Nanobody design against a Chitinophagaceae PARP-type domain

The target is a PARP-type domain-containing protein from Chitinophagaceae, possibly just one domain of it.

Target sequence: MALIFLGQSTCALCGQLLMPGEQVKGLPAISNTIHSLYKYFDCVFHLQCFQNWDKKEEALNLVKEEKQKFKNSEYFKEMAAKYGIPKWLEEDD

Starting nanobody: QLQLVESGGGLVQAGGSMRLSCAASRNIVYYLVGWHRQAPGKQRELVAKIEDGSTSYADSVKGRFTISRDNTKNTVYLQMNSLKVEDTAVYYCAAFLSGRFKFYWGQGTQVTVSS

Computed backbone of the complex, before any changes:
Amino acid sequence: MALIFLGQSTCALCGQLLMPGEQVKGLPAISNTIHSLYKYFDCVFHLQCFQNWDKKEEALNLVKEEKQKFKNSEYFKEMAAKYGIPKWLEEDD
Amino acid sequence: QLQLVESGGGLVQAGGSMRLSCAASRNIVYYLVGWHRQAPGKQRELVAKIEDGSTSYADSVKGRFTISRDNTKNTVYLQMNSLKVEDTAVYYCAAFLSGRFKFYWGQGTQVTVSS
Repeated sequence: MALIFLGQSTCALCGQLLMPGEQVKGLPAISNTIHSLYKYFDCVFHLQCFQNWDKKEEALNLVKEEKQKFKNSEYFKEMAAKYGIPKWLEEDD
Repeated sequence: QLQLVESGGGLVQAGGSMRLSCAASRNIVYYLVGWHRQAPGKQRELVAKIEDGSTSYADSVKGRFTISRDNTKNTVYLQMNSLKVEDTAVYYCAAFLSGRFKFYWGQGTQVTVSS
């Protein structure tokens, strides 16, 4: 998984700065822009904040759906032939 | 808008060395990064890639090129040693950004190896 270390970004749950060396969790963008959790996607969290979040499992299910949608896309099929399949897409969350 | 920026290209004599850099315009760590090259009249080819610490190389560059990542600078490097005239090409970095489900290309940097 790619990690984002920013001294300027804030955690989407607690609102505090993400400091260098802290453990973080990121969520990818999702295509369902009207979902009630949409605002938490394409965001980064303190790992502890994410693990304690009562919507965590719903959010992870949305990630699983988006990964499957992407793996079935023509764009991905073309790019995978060139770059291989990123290991991140094959991981269970 | 996220952009990848290559640097470090230029003119070098055969047998020489050169280091290319690929940096993101934003402070984001990429998951999968590859270096590609395109010689005049040829198709773009993958020469090196790095994913989660694992590296791979095209046969034509094995033992001469090394890809590496500096996560503190969010930069990927291609160290090119023992350069040959046939290494002359535009070199592009490409990255898969897992947060966006997207592959990105840089604009390219020219490497010219003279005999």

The site combines the target's aromatic F70, Y75, Y83 and W88 with loop residues such as A29 and P86 and the charged D42 and K87. The nanobody meets it mainly through CDR3, its third binding loop. Numbering is sequential along each chain, and every mutation is in the binder. All structures and effects on binding are computer predictions, not measurements.

Problem: Binder K102, in CDR3, only grazes target Y75. What does K to E at position 102 do?

Solution: Predicted binding is reduced, and no reliable pose emerges. So faint a contact does not explain the loss.

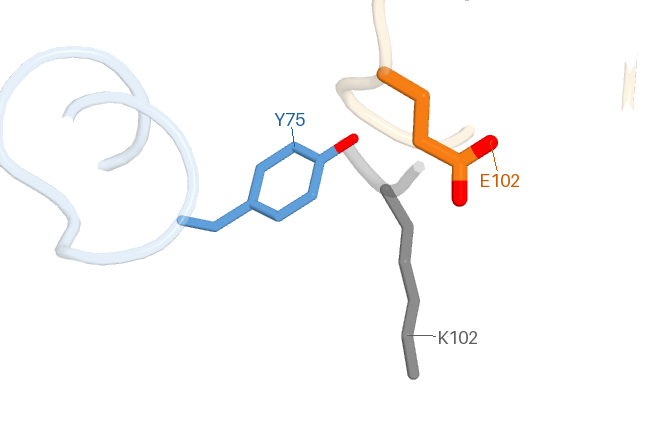
K to E at position 102 beside target Y75, with the old side chain gray, the new one orange and the target's residues blue. Only one of the repeated predictions is pictured each time, with dashes for its possible hydrogen bonds; the text counts only contacts that most of the models share.

Problem: F103 in CDR3 rests against target Y75, M79, Y83 and P86, and its backbone hydrogen-bonds to Y75. How does F to V at position 103 fare?

Solution: It is expected to reduce affinity. The binder's placement becomes uncertain, probably because valine is too small to span these residues.

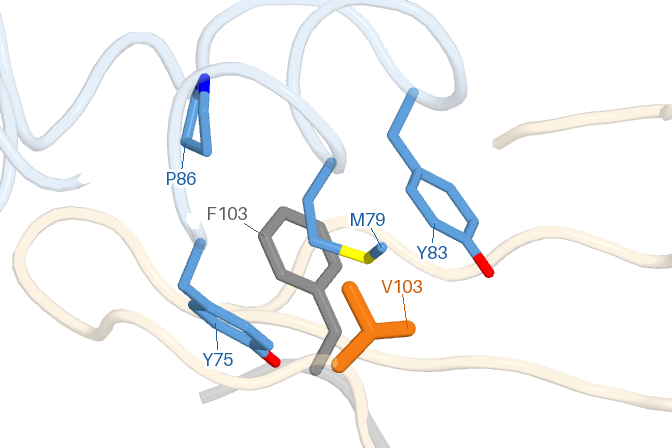
F to V at position 103, overlaid on the earlier pose, with target Y75, M79, Y83 and P86.

Problem: G99 in CDR3 shares a backbone hydrogen bond with target A29. What follows from G to Y at position 99?

Solution: Predicted binding is reduced, with no dependable pose. A rigid ring may crowd the spot where the backbones meet.

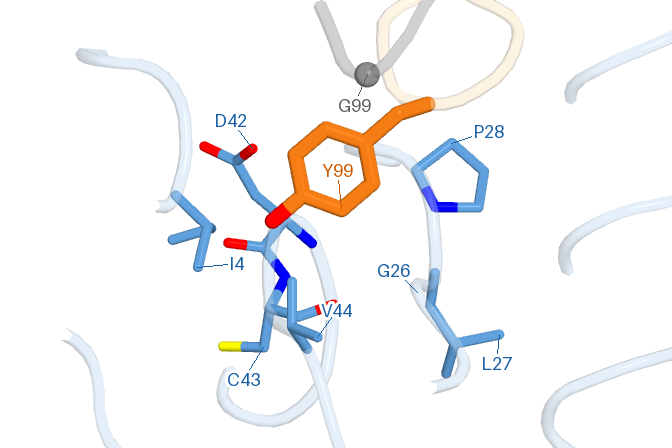
G to Y at position 99, near target L27, P28, D42 and C43.

Problem: What about G to F at position 99, at the same backbone link to target A29?

Solution: This too is expected to reduce affinity, and the pose is unresolved. Phenylalanine lacks tyrosine's hydroxyl, which suggests that the ring is the obstacle.

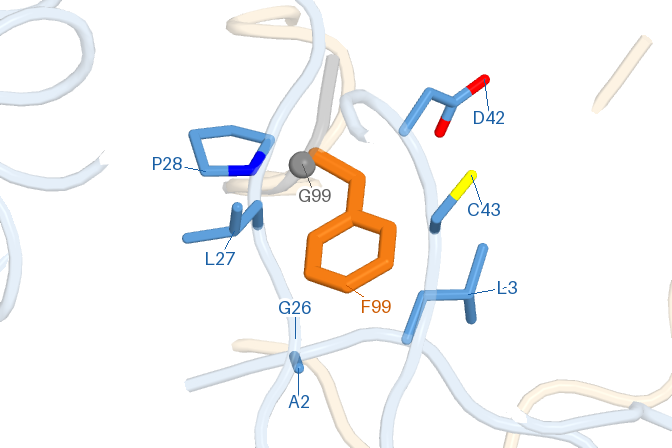
G to F at position 99, near target A2, L3, P28 and D42.

Problem: S54 in CDR2 brushes target K87, while binder F103 lies against Y75, M79, Y83 and P86. What happens with S to D at position 54 plus F to W at position 103?

Solution: Predicted binding is improved, and both mutations are carried forward. D54 forms a salt bridge with target K87. W103 keeps the old contacts and extends its larger ring to target F70 and F76. Either mutation, or both, could account for the gain.

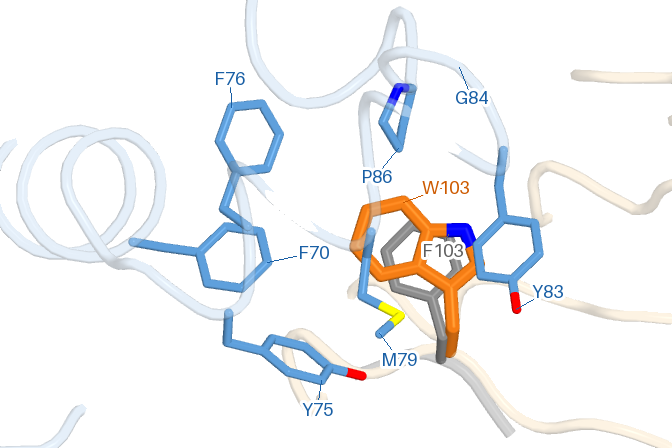
F to W at position 103, among target F70, Y75, F76, M79 and Y83.

Problem: E51 in CDR2 leans on target P86 and K87 and hydrogen-bonds to the backbone of K87 and W88. Binder K102 skims Y75. How do E to Y at position 51 and K to V at position 102 compare with the best design so far?

Solution: They are expected to reduce affinity sharply, and no credible pose remains. Losing glutamate's hydrogen bonds is a plausible cause, though the two effects cannot be separated.

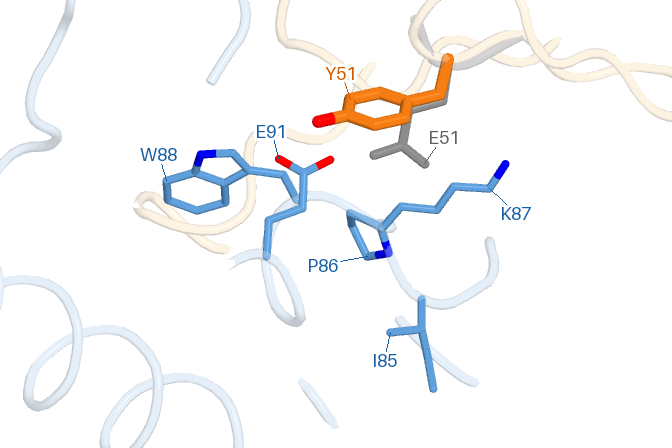
E to Y at position 51, overlaid on the earlier pose, with target P86, K87 and W88.

Problem: Binder G99 still pairs with the backbone of target A29. What does G to Q at position 99 bring?

Solution: It is expected to enhance affinity, and it is kept. The A29 bond persists, while framework W105 loses contact with target Y83. These contacts do not explain the gain, though flexible glutamine may fit where rings cannot.

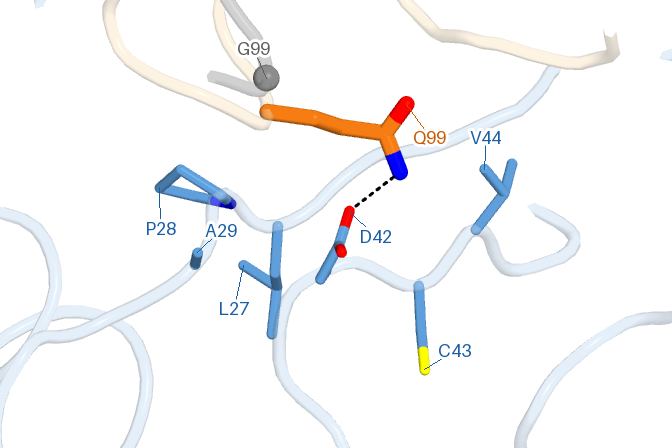
G to Q at position 99, near target P28, A29 and D42.

Problem: Binder E51 bonds to the backbone of target K87 and W88. What is the effect of E to M at position 51 alone?

Solution: Predicted binding is greatly reduced, with no trustworthy pose. Methionine is similar in size but lacks the carboxylate, so glutamate's ability to accept hydrogen bonds appears to matter.

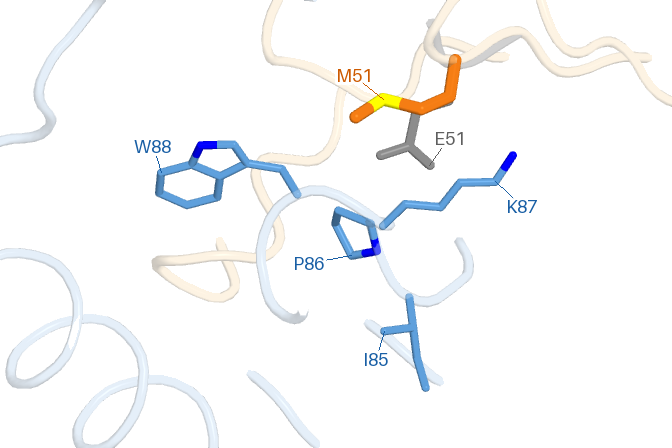
E to M at position 51, overlaid on the earlier pose, with target P86, K87 and W88.

Problem: Binder W103 now touches target F70, Y75, F76, M79, A80, Y83 and P86, with a backbone bond to Y75. What comes of W to P at position 103?

Solution: A large drop in affinity is expected, and the binder cannot be placed reliably. Proline removes both the broad ring and the backbone NH, and may also distort CDR3.

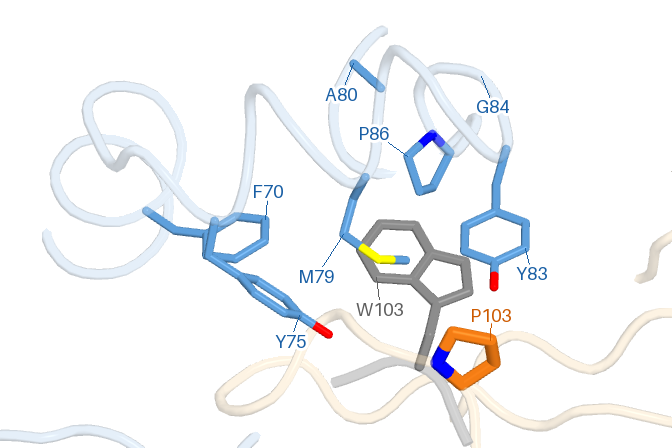
W to P at position 103, among target F70, Y75, M79 and Y83.

Problem: Y31 in CDR1 lies against target K87 and W88 and hydrogen-bonds to E91. How does the design respond to Y to G at position 31?

Solution: Predicted binding is improved, making this the best design so far. G31 only grazes target M1. Binder V29 shifts from target A2 to M1, and binder W105 regains Y83. Removing the ring may let the nanobody settle better overall.

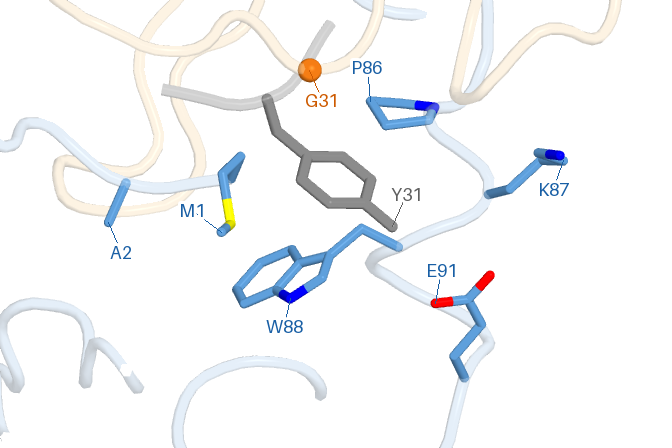
Y to G at position 31, near target M1, K87, W88 and E91.

Problem: Binder Q99 now contacts target A2 and hydrogen-bonds to D42 and the backbones of L3 and A29. Binder E51 still holds the K87 and W88 backbone. What do E to W at position 51 and Q to K at position 99 do together?

Solution: They are expected to reduce affinity severely, leaving no clear pose. Losing E51 could be enough, so the lysine's own effect is unknown.

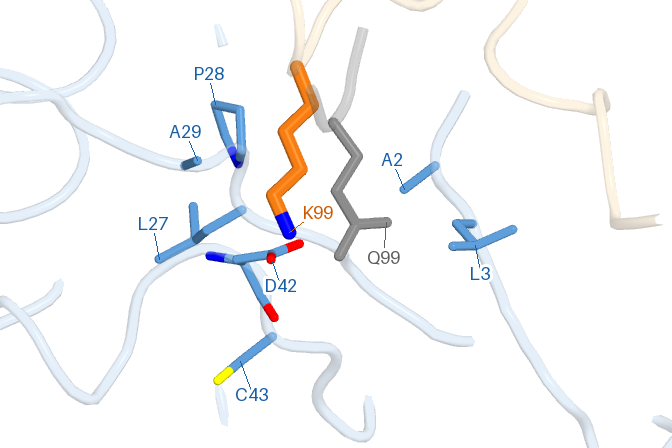
Q to K at position 99, overlaid on the earlier pose, with target A2, L3, A29 and D42.

Problem: R26 in CDR1 rests on target F5, and binder Q99 bonds to L3, A29 and D42. What about R to L at position 26 with Q to E at position 99?

Solution: Predicted binding is reduced. L26 still meets F5. E99 keeps the A29 bond, touches target P28 and bonds to the backbone of M1 and A2, but leaves L3 and D42. Repulsion from the acidic D42 may be responsible, although the leucine could contribute.

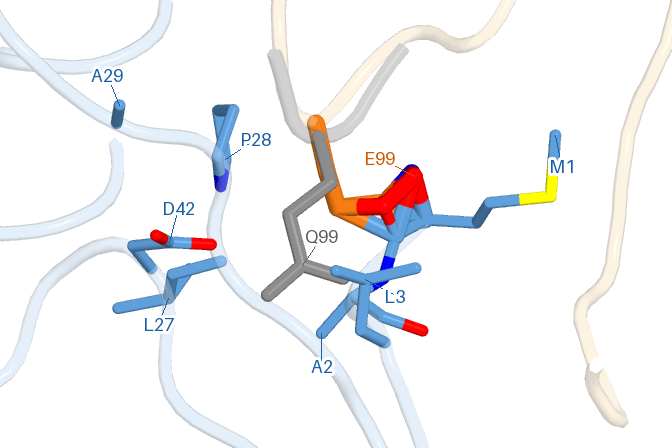
Q to E at position 99, near target M1, A2, A29 and D42.

Problem: Binder E51 engages target P86 through W88, and binder W103 covers the patch around Y75 and Y83. How do E to Y at position 51 and W to Y at position 103 fare?

Solution: Predicted binding falls steeply, and the pose is uncertain. The missing glutamate is again a likely cause, so tyrosine at 103 cannot be judged separately.

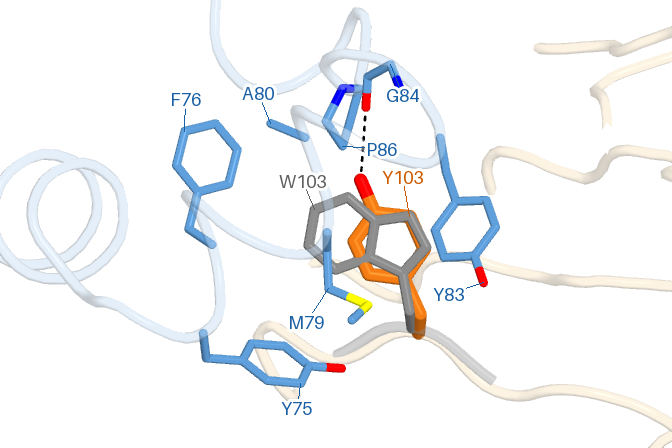
W to Y at position 103, among target Y75, F76, M79 and Y83.

Problem: In CDR3, S98 touches target W88 and bonds to the M1 backbone, while F101 nestles among target P28, E66, K67, F70, W88 and L89. What results from S to G at position 98 and F to L at position 101?

Solution: The pair is expected to reduce affinity greatly, with no convincing pose. Leucine may underfill the pocket, and glycine may loosen the loop.

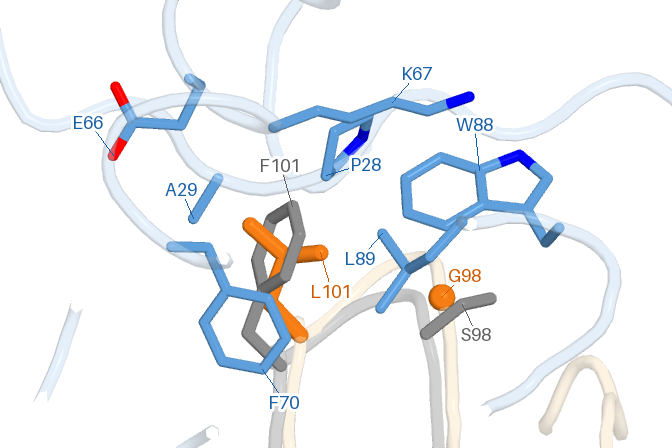
F to L at position 101 and S to G at position 98, with target P28, F70, W88 and L89.

Problem: Binder D54 pairs with target K87, and F96 in CDR3 presses on target F70, P86 and W88. What happens with D to S at position 54 and F to L at position 96?

Solution: Predicted binding is much reduced, and no reliable arrangement is found. The lost salt bridge, the lost aromatic surface or both may be responsible.

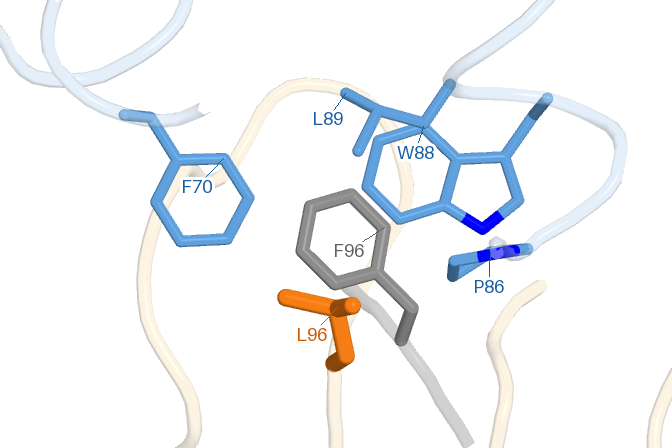
F to L at position 96, beside target F70, P86 and W88.

Problem: Binder F101 sits among target P28, E66, K67, F70, W88 and L89. What does F to E at position 101 do?

Solution: It is expected to reduce affinity drastically, and the pose is unresolved. Despite the nearby K67, this largely hydrophobic pocket probably tolerates a buried charge poorly.

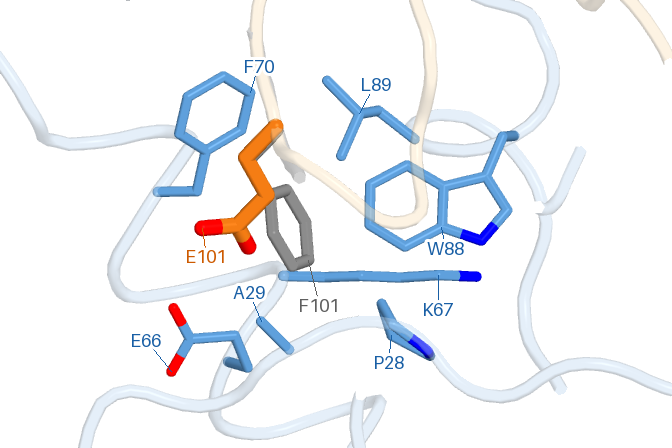
F to E at position 101, among target E66, K67, F70 and W88.

Problem: Binder E51 bonds to the backbone of target K87 and W88, and binder K102 just reaches Y75. What follows from E to K at position 51 with K to Q at position 102?

Solution: Predicted binding is sharply reduced, without a dependable pose. Lysine's side chain cannot accept those hydrogen bonds and may repel K87, though the mutation at 102 could add to the loss.

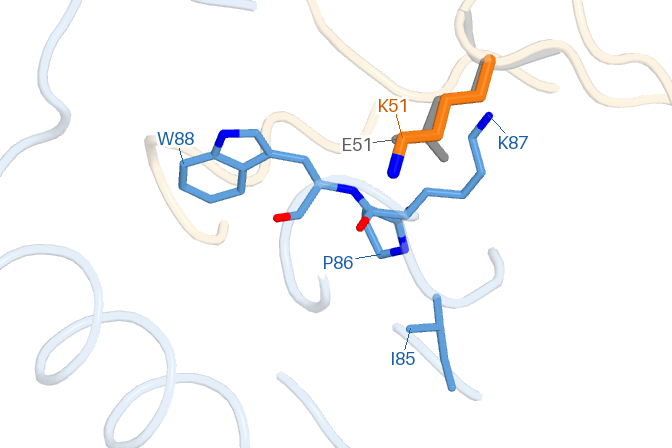
E to K at position 51, overlaid on the earlier pose, with target P86, K87 and W88.

The best design overall carries Y to G at position 31, S to D at position 54, G to Q at position 99 and F to W at position 103. Its predicted binding is greatly improved over the start, with moderate confidence in the modelled interface.

Final nanobody: QLQLVESGGGLVQAGGSMRLSCAASRNIVYGLVGWHRQAPGKQRELVAKIEDGDTSYADSVKGRFTISRDNTKNTVYLQMNSLKVEDTAVYYCAAFLSQRFKWYWGQGTQVTVSS

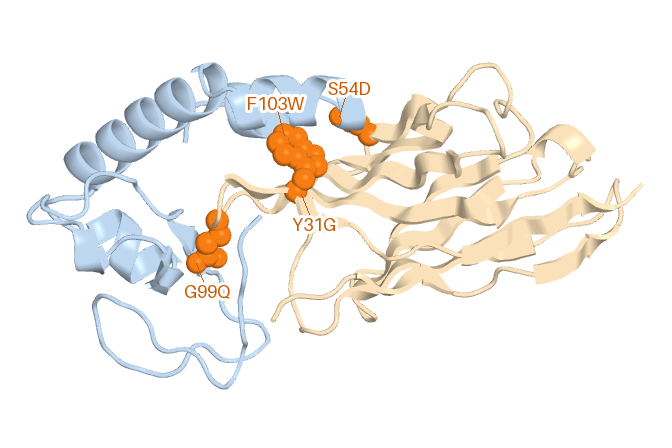
The whole final complex, with the target pale blue, the binder pale orange and the side chains that differ from the start as orange spheres.

Against this target, the predictions favor an aromatic core in CDR3: F96 against target F70, P86 and W88, F101 in the neighboring pocket, and W103 across the patch from F70 to P86. Beside that core they favor acidic CDR2 residues, with E51 bonding to the target backbone and D54 pairing with K87, although the benefit of D54 is not separated from that of W103. Neutral, flexible glutamine suits binder position 99, and glycine is preferred to tyrosine at 31.

The predictions disfavor rings at 99, valine or proline at 103, and glutamate at 101 or 102. Leucine at 96 or 101 and a charge at 99 also look unfavorable, but appear only alongside other mutations. The most consistent warning concerns E51, since every design that replaces it is predicted to bind far more weakly.